# Side-chain swaps in an antibody against a GRASP PDZ domain

A tryptophan on a β-strand is the landmark of this site on the GRASP-type PDZ domain of GRASP65 homolog protein 1 from *Saccharomyces cerevisiae*. Nonpolar side chains lie around it, along with charged residues and a glycine-rich loop. The binder is an antibody Fv, numbered sequentially along each of its chains, VH and VL. All structures and outcomes here come from computation, not from experiment.

Target sequence: SGLRIVWVDEMQFQLQSFFDYIVGFNDDPVPVVSNQHGFSYPDYRRITSIFNEHCGRTLKVNIWSAKGGTFRDEYISIISKESDDLDDVSLNHDERRPSSGEAHQFQALGFKVQWTPL

Starting antibody: VH: QVQLVQSGAEVKKPGASVKVSCKASGYTFNKNVINWVRQAPGQGLEWMGWIIAGFNFANYAQKVQGRVTMTADTSTSTAYMDLRSLRSDDTAVYYCARDDGDLGGITFYVWGQGTTVTVSS VL: DIVMTQTPLSLSVTPGQPASISCKSSQSLEDYDGDIYLYWYLQKPGQPPQLLIYKGSNRASGVPDRFSGSGSGTDFTLKISRVEAEDVGIYYCMQSFSLQPTFGQGTKVEIK

Predicted complex (target, then binder):
């Protein structure tokens, strides 16, 4: 599974929906949590924390693109803080098999991601 | 000069596992895609999957999904392919190949020498 | 999966004569920007494969200009203008348009 970008605001021209996957931040893998069946899901609270710690600065985001199969680093300016108040559905890790999660929106940054089986 | 050097030949029984290594030199290992491709005797090429070195991000061929794990150790510049629950039709030469993002697409630009894995009872 | 079909599967060529290999895909390998995700590899006897052509028509470094790739959509061709003894081996086309790269069956080229 990977953290697929599924929608971008037009001002986020550095990212391409449906082609780009976020694979890490500052050269560290995307934070994940495991459920009781051994399947991993994104730790959205920690991801939001990473964004908010970089408010007023740039964050290195490690990207892999399905268009061309290439790796790149994008340096994204973090202008505003993201909400860290997540729904219970966003934190549900009870699934017994790999599956796509619900899309998660980073509203201040202007994009949505979805944990997607490859 | 970029080189990929693989571990030696393996003989295994059905049901066992094999872990093939692929050591990179002469190039930055981290953030590069390492592909695995196999070739059964007298047969064509079959893509097995890839991993991005330095990240827990991999994509596996559907045929081997659930039986394969690809990993990379950036401190030793070595990629690994672990294939479990071996069958006789897993007998093949296994190649690692480095993707070169500058050429566009998943491109098998540099190849290892190959590792023969034989699965027989 | 995108199925890649090569023809012929075997080719016997007089030295100095041209050779042509066809590769057909079960769906288009061309994206909306016009990029073509079709690749050609040569596997010489006893060696790992080597890249010949990337993105439909671009020769890899060190590949002689007697090799040329062409085609679009679902139909692709590799041509060797003058076959030499060192060109013997098995030629494979490959697509990386999808997240599941697939190869053609291979075309064995021999010198008669």
């Amino acid at each position: 599974s990977g953290l697929r970008i599924v929608w971008v605001d037009e001002m986020q021209f550095q990212l391409q929906s449906f082609f780009d996957y976020i694979v890490g931040f500052n050269d560290d893998p995307v934070p994940v949590v495991s459920n009781q069946h051994g399947f991993s899901y994104p730790d959205y609270r920690r991801i939001t924390s990473i964004f908010n710690e970089h408010c007023g600065r740039t964050l290195k985001v490690n990207i892999w693109s399905a268009k061309g199969g290439t790796f790149r680093d994008e340096y994204i300016s973090i202008i505003s803080k993201e909400s860290d108040d997540l729904d219970d559905v966003s934190l549900n890790h009870d699934e017994r098999r790999p599956s796509s999660g619900e899309a998660h929106q980073f509203q201040a940054l202007g994009f949505k991601v979805q944990w997607t089986p490859l | 000069q970029v080189q990929l050097v693989q571990s030696g030949a393996e003989v295994k029984k059905p049901g066992a596992s094999v872990k093939v290594s692929c050591k990179a030199s002469g190039y930055t290992f981290n953030k590069n895609v390492i592909n695995w491709v196999r070739q059964a005797p007298g047969q064509g090429l079959e893509w097995m999957g890839w991993i991005i070195a330095g990240f827990n991000f991999a994509n596996y061929a559907q045929k081997v999904q659930g039986r394969v794990t690809m990993t990379a150790d950036t401190s030793t510049s070595t990629a690994y392919m672990d294939l479990r629950s071996l069958r006789s039709d897993d007998t093949a030469v296994y190649y690692c190949a480095r993707d070169d993002g500058d050429l566009g697409g998943i491109t098998f630009y540099v190849w290892g020498q190959g590792t023969t894995v034989t699965v027989s009872s | 999966d995108i199925v890649m079909t090569q023809t012929p599967l075997s080719l016997s060529v007089t030295p100095g004569q041209p050779a042509s290999i066809s590769c057909k895909s079960s769906q288009s390998l061309e994206d909306y920007d016009g990029d073509i995700y079709l690749y050609w590899y040569l596997q010489k006897p006893g060696q790992p494969p080597q890249l010949l052509i990337y993105k439909g028509s671009n020769r890899a470094s060190g590949v002689p200009d007697r090799f040329s790739g062409s085609g679009s959509g679902t139909d692709f061709t590799l041509k060797i203008s003058r076959v030499e003894a060192e060109d013997v081996g098995i030629y494979y086309c490959m697509q990386s348009f999808s997240l599941q790269p697939t190869f053609g069956q291979g075309t064995k080229v021999e010198i008669k």

Each trial alters the parent sequence, meaning the best design so far. Antibody residues carry a VH or VL label, and unlabelled residues belong to the target.

## 1. VH F57S

VH Phe57, in CDR-H2, nestles among Gly2, Tyr21, Val23, Trp64 and Leu118. The F57S variant, modelled in complex with the target, is seemingly a far weaker binder. No reliable binding pose emerges, probably because small, polar serine cannot cover this hydrophobic patch.

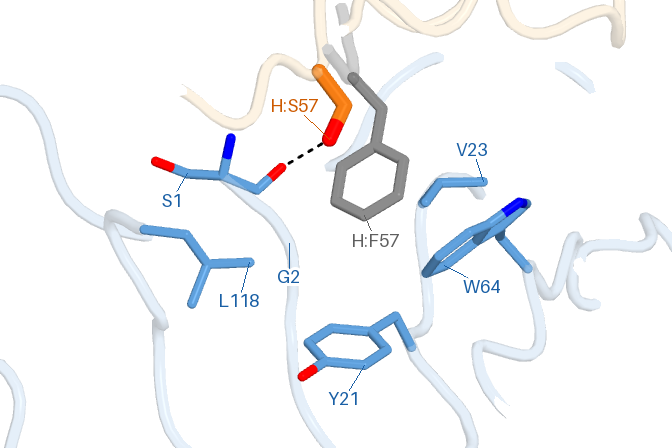
VH F57S is shown with the old side chain gray, the new one orange, and target residues, including Tyr21, Val23 and Trp64, blue. Throughout, dashed lines are the polar contacts of just the one model drawn; the text counts only contacts that most of the models share.

## 2. VH W50Y

VH Trp50, in CDR-H2, rests against Trp64. Upon W50Y, the complex is predicted to form about as readily, so the parent stays. Tyrosine keeps the Trp64 contact while contacts along the Lys67–Gly69 loop shift, suggesting that a smaller ring suffices.

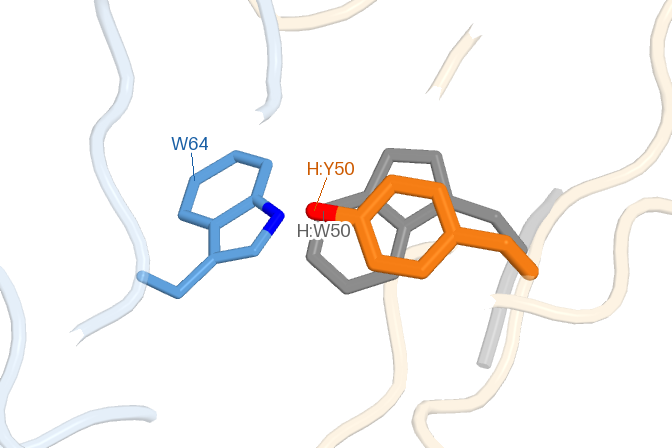
VH W50Y is shown beside Trp64.

## 3. VH N56D

VH Asn56, in CDR-H2, has no steady partner on the target. Engineered into the parent sequence, N56D is expected to preserve binding, and it is not kept. The aspartate only grazes Pro29 and CDR-H3 rearranges its contacts; the new charge is probably too peripheral to matter.

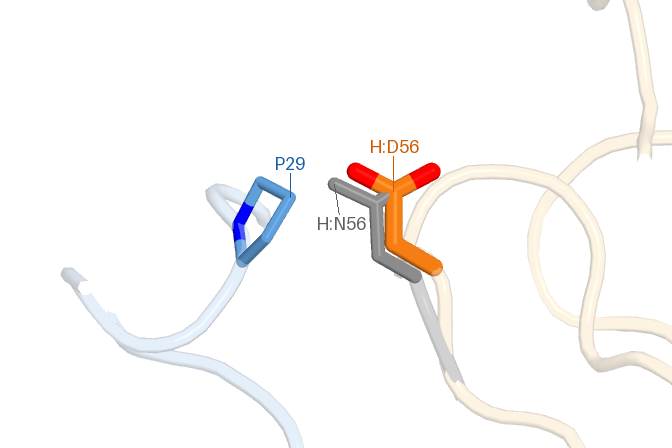
VH N56D is shown beside Pro29.

## 4. VH N59W

VH Asn59, in CDR-H2, lies against Leu118. From what the model says, N59W likely diminishes binding greatly. The antibody cannot be placed with confidence, perhaps because there is no room here for a bulky indole.

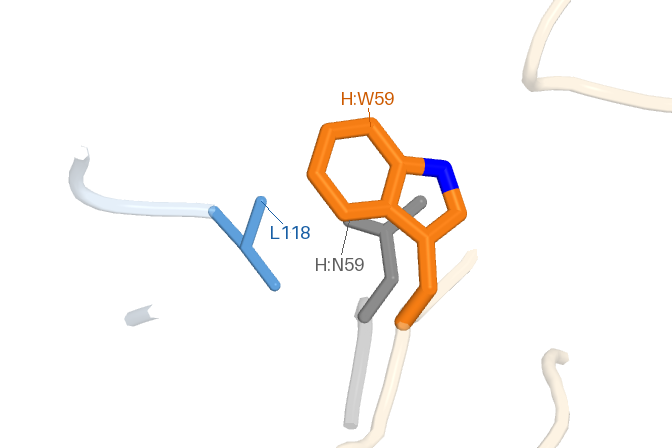
VH N59W is shown with Leu118.

## 5. VH F57Y

This swap adds a hydroxyl to the ring that meets Tyr21, Val23 and Trp64. Modelled with the target, the F57Y variant is seemingly a far weaker binder, with no dependable pose. Burying a hydroxyl without a hydrogen-bond partner is costly, and a snug nonpolar site may also lack space for it.

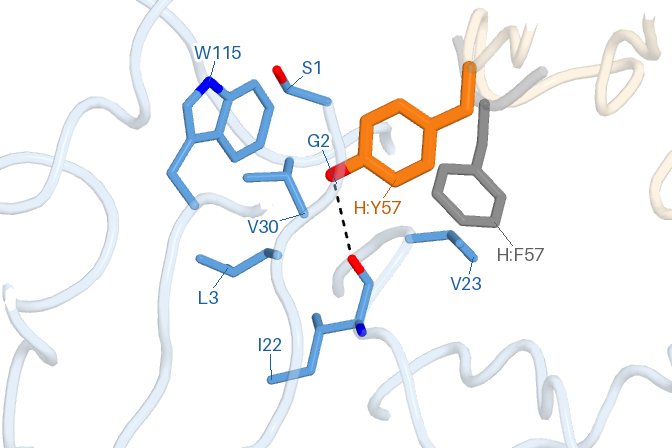
VH F57Y appears with target residues including Gly2, Val23 and Trp115.

## 6. VH I52F + VH F55Q + VL D31T

In CDR-H2, VH Ile52 touches Trp64 and Phe71, while VH Phe55 spreads over Val23, Gly24, Asp27, Asp28, Asn62 and Phe71. VL Asp31, in CDR-L1, brushes Lys67. Upon these swaps, the complex is predicted to form far less readily, and its geometry is uncertain. Crowding at VH 52 and losing the ring at VH 55 are plausible causes, though neither is isolated.

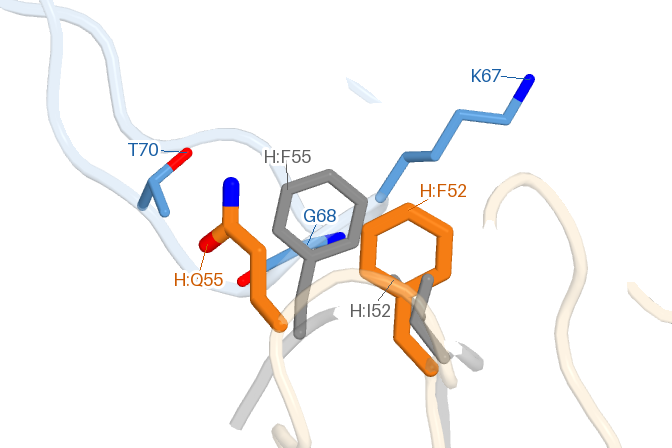
VH F55Q + I52F appear with Lys67, Gly68 and Thr70, the old binder laid onto the new pose.

## 7. VH K31Y + VH D100N + VL L99E

VH Lys31, in CDR-H1, forms salt bridges with Asp27 and Asp73, leans on Phe71 and sits near Lys60. VH Asp100, in CDR-H3, makes no lasting contact, and VL Leu99, in CDR-L3, touches Trp64 and Ala66. Engineered into the parent sequence, the swaps are expected to loosen binding sharply. No clear pose remains. Lost salt bridges or a carboxylate against nonpolar surface could each contribute.

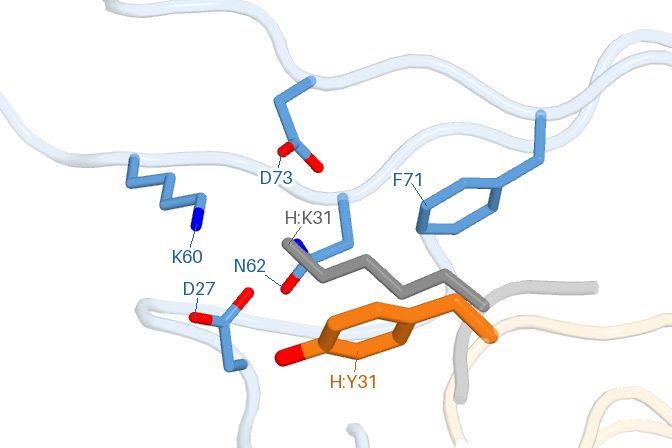
VH K31Y is shown with Asp27, Lys60, Phe71 and Asp73.

## 8. VH K31Q

Here the lysine that pairs with Asp27 and Asp73 changes alone. From what the model says, K31Q likely diminishes binding. Glutamine still touches Phe71 and hydrogen-bonds to Asp27, but it cannot form salt bridges. The positive charge therefore seems worth having, even close to Lys60.

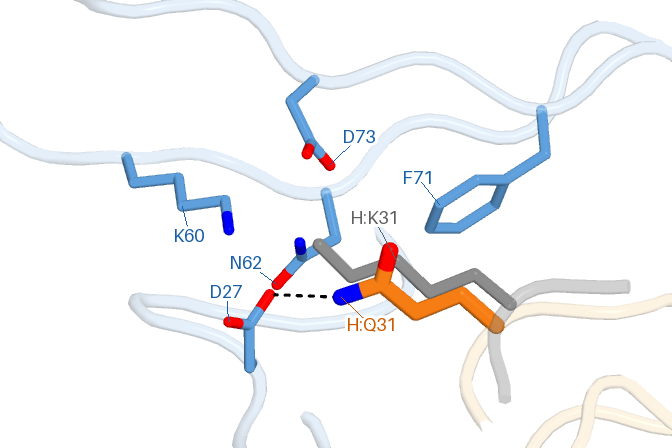
VH K31Q is shown with Asp27, Lys60, Phe71 and Asp73.

## 9. VH W50I

This swap replaces an aromatic neighbour of Trp64 with an aliphatic one. The W50I variant, modelled in complex, is seemingly no different as a binder, and the parent stays. Isoleucine still reaches Trp64, so nonpolar contact may matter more here than a ring. Elsewhere, VH Val33 gains contact with Phe71 and VL Asp33 loses its salt bridge to Lys67.

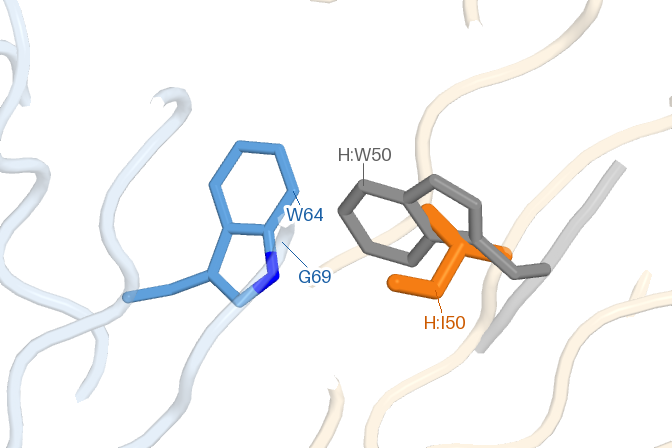
VH W50I appears with Trp64 and Gly69.

## 10. VH V33L + VH A58V + VH G105Q

VH Val33, in CDR-H1, skims Gly69, and VH Ala58, in CDR-H2, skims Leu118. VH Gly105, in CDR-H3, shares a backbone hydrogen bond with Gly68. Upon these swaps, the complex is predicted to form more readily, and this variant becomes the parent sequence.

The new contacts are all faint: VH Leu33 with Trp64, VH Val58 with Leu118, and VH Gln105 with Gly68 and Thr70. They do not explain the gain, and no single swap can take the credit.

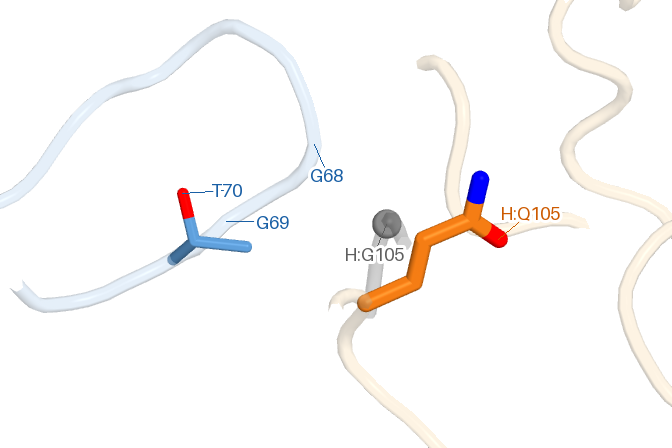
VH G105Q is shown with Gly68, Gly69 and Thr70.

## 11. VH F57I + VH Q105L + VL L99M

VH Phe57 fills the patch around Tyr21 and Val23, VH Gln105 brushes Gly68 and Thr70, and VL Leu99 meets Trp64 and Ala66. Built into the new parent, these swaps are expected to loosen binding severely, leaving no trustworthy pose. Given trials 1 and 5, the lost phenyl ring is the chief suspect, since branched isoleucine cannot copy its flat shape.

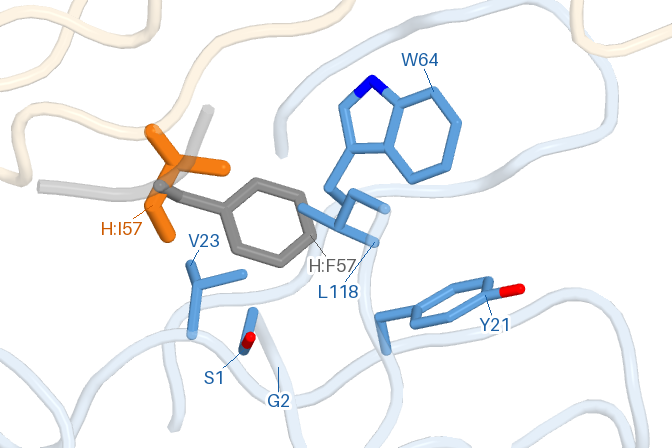
VH F57I appears with Tyr21, Val23, Trp64 and Leu118.

## 12. VH W50I + VH I52V + VH F57Y

These CDR-H2 positions all touch Trp64, with VH Ile52 also reaching Phe71 and VH Phe57 its wider patch. From what the model says, the combination likely diminishes binding greatly, and the pose is unresolved. On the starting antibody W50I is neutral and F57Y very damaging, so the tyrosine may be explanation enough.

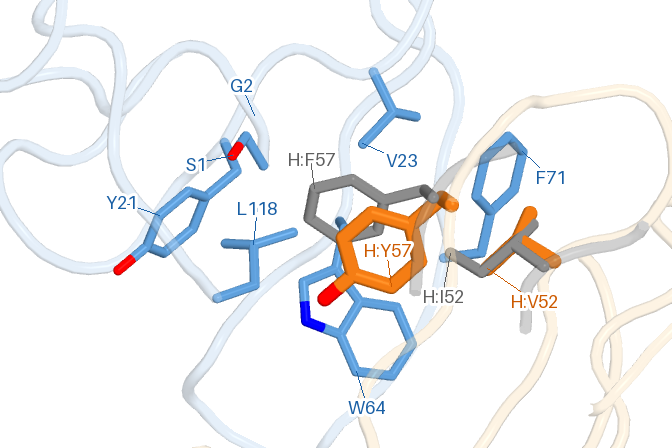
VH F57Y + I52V appear with Tyr21, Val23, Trp64 and Phe71.

## 13. VH F55V + VH Q105Y + VL D33Q

VH Phe55 covers the surface between Val23 and Phe71, VH Gln105 grazes Gly68 and Thr70, and VL Asp33, in CDR-L1, pairs with Lys67. The modelled variant is seemingly a far weaker binder, with no settled placement. Trial 9 loses the same salt bridge without net harm, which points tentatively to the shrunken VH 55 side chain, although the added tyrosine could also interfere.

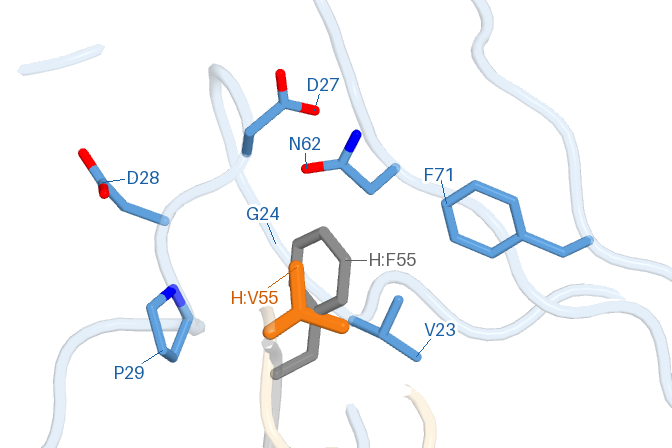
VH F55V is shown with Val23, Asp27, Asn62 and Phe71.

## 14. VH K31Y + VH I52L + VH V58P

VH Lys31 bridges Asp27 and Asp73, VH Ile52 contacts Trp64 and Phe71, and VH Val58 just reaches Leu118. Upon these swaps, the complex is predicted to form more readily, and all three pass into the parent sequence.

VH Tyr31 keeps only the Phe71 contact, VH Leu52 lies against Val23 and Trp64, and VH Pro58 still skims Leu118. VH Leu33 now presses on Trp64, and VH Gln105 hydrogen-bonds to it. Closer packing, perhaps with a loop stiffened by proline, may outweigh the lost salt bridges.

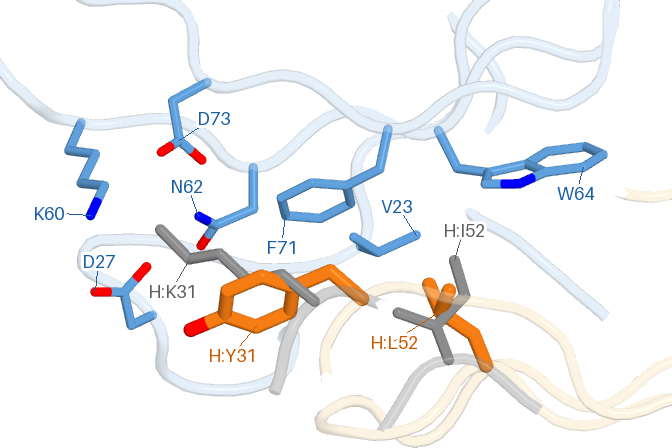
VH K31Y + I52L appear with Val23, Asp27, Trp64, Phe71 and Asp73.

## 15. VH Y31F + VH N56W + VL L99Q

VH Tyr31 rests on Phe71, VH Asn56 brushes Pro29, and VL Leu99 touches Tyr21, Trp64 and Ala66. Engineered into the parent sequence, the swaps are expected to loosen binding drastically. With no credible pose, the cause is open: tryptophan may crowd CDR-H2, or glutamine may be too polar for the surface that leucine covers.

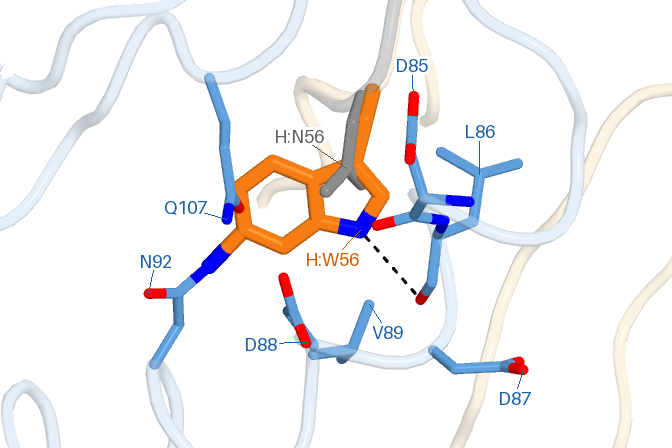
VH N56W appears with Asp85, Leu86, Asp87 and nearby residues, the old binder laid onto the new pose.

## 16. VH Y31K

This swap returns lysine to the place where tyrosine touches only Phe71. From what the model says, Y31K likely enhances binding, and it joins the parent sequence. The salt bridges to Asp27 and Asp73 return, the Phe71 contact remains, and VH Leu52 also reaches Phe71, though a few contacts lapse elsewhere. Charge pairing is the probable reason, which implies that trial 14 gains despite its tyrosine. A favorable combination can hide an unfavorable swap.

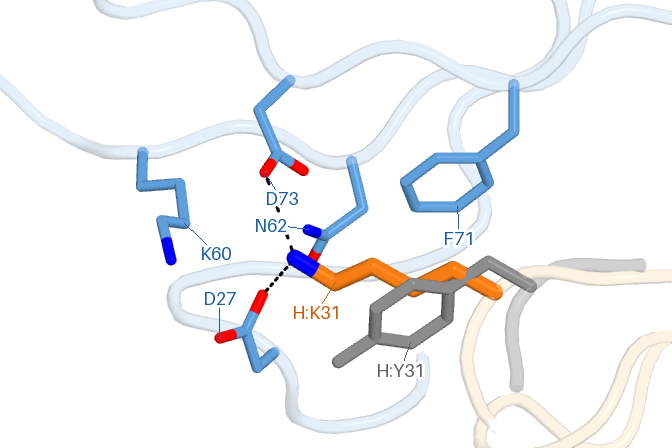
VH Y31K is shown with Asp27, Lys60, Phe71 and Asp73.

## 17. VL L99I

VL Leu99 now contacts Trp64, Ala66 and Leu118. The L99I variant, modelled in complex, is seemingly no different as a binder and is not kept. Isoleucine holds the same partners, presumably because it is similar in size and hydrophobicity, although VH Leu33 and VH Ile106 lose touch with Trp64.

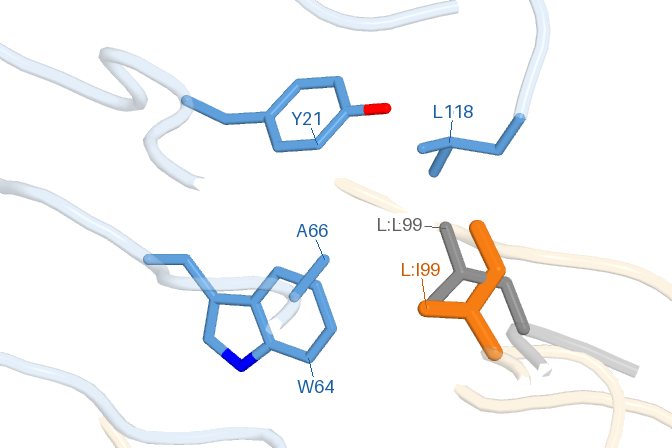
VL L99I appears with Tyr21, Trp64, Ala66 and Leu118.

## 18. VH A53P

VH Ala53, in CDR-H2, has no consistent target contact. Upon A53P, the complex is predicted to form less readily. Proline finds no partner either, but despite some gains elsewhere, Trp64 loses its contacts with VH Leu33, VH Leu52 and VH Gln105. Proline restricts the backbone and may reshape the loop, acting on the interface indirectly.

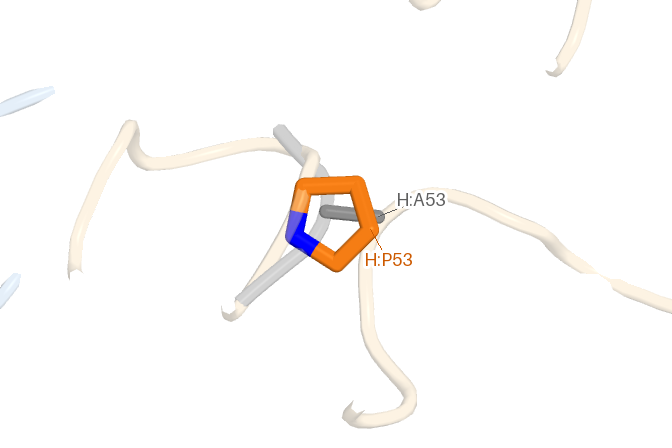
VH A53P is shown with no target residue near enough to draw.

## 19. VH K31Y + VH L33V + VL L99G

VH Lys31 pairs with Asp27 and Asp73, VH Leu33 touches Trp64, and VL Leu99 meets Trp64, Ala66 and Leu118. Engineered into the parent sequence, these swaps are expected to loosen binding greatly. No firm pose results. Giving up the salt bridges while removing nonpolar bulk around Trp64 probably compounds the cost.

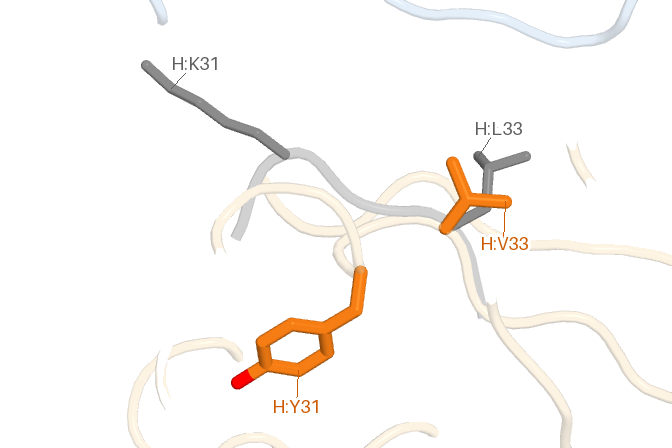
VH K31Y + L33V are shown with the old binder laid onto the new pose and no target residue near enough to draw.

## What the target wants from a binder

The best design is the parent sequence from trial 16, predicted to bind far better than the start, with a confidently modelled interface. It carries VH V33L + I52L + A58P + G105Q, none of which is tested alone.

Final antibody: VH: QVQLVQSGAEVKKPGASVKVSCKASGYTFNKNLINWVRQAPGQGLEWMGWILAGFNFPNYAQKVQGRVTMTADTSTSTAYMDLRSLRSDDTAVYYCARDDGDLGQITFYVWGQGTTVTVSS VL: DIVMTQTPLSLSVTPGQPASISCKSSQSLEDYDGDIYLYWYLQKPGQPPQLLIYKGSNRASGVPDRFSGSGSGTDFTLKISRVEAEDVGIYYCMQSFSLQPTFGQGTKVEIK

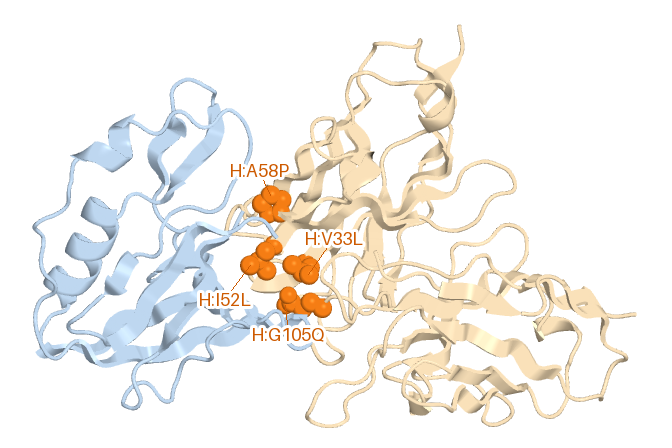
The whole final complex is shown with the target pale blue, the antibody pale orange, and side chains that differ from the start as orange spheres.

The predictions favor a nonpolar collar around Trp64. Its most demanding member is phenylalanine at VH 57, where even tyrosine is poorly tolerated. Phenylalanine at VH 55 also appears important, though that evidence comes from combined swaps. Leucines at VH 33 and VH 52 add to the collar, and glutamine at VH 105 supplies hydrogen bonds to Trp64 and Gly69. There is more freedom at VH 50, which accepts tryptophan, tyrosine or isoleucine, and at VL 99, which accepts leucine or isoleucine.

Beside this core, the predictions favor lysine at VH 31, whose charge meets Asp27 and Asp73 while its side chain rests on Phe71. They disfavor polar groups at VH 57, a neutral residue at VH 31, tryptophan at VH 59 and proline at VH 53. Less certainly, they also argue against removing the ring at VH 55 or placing a polar or tiny residue at VL 99.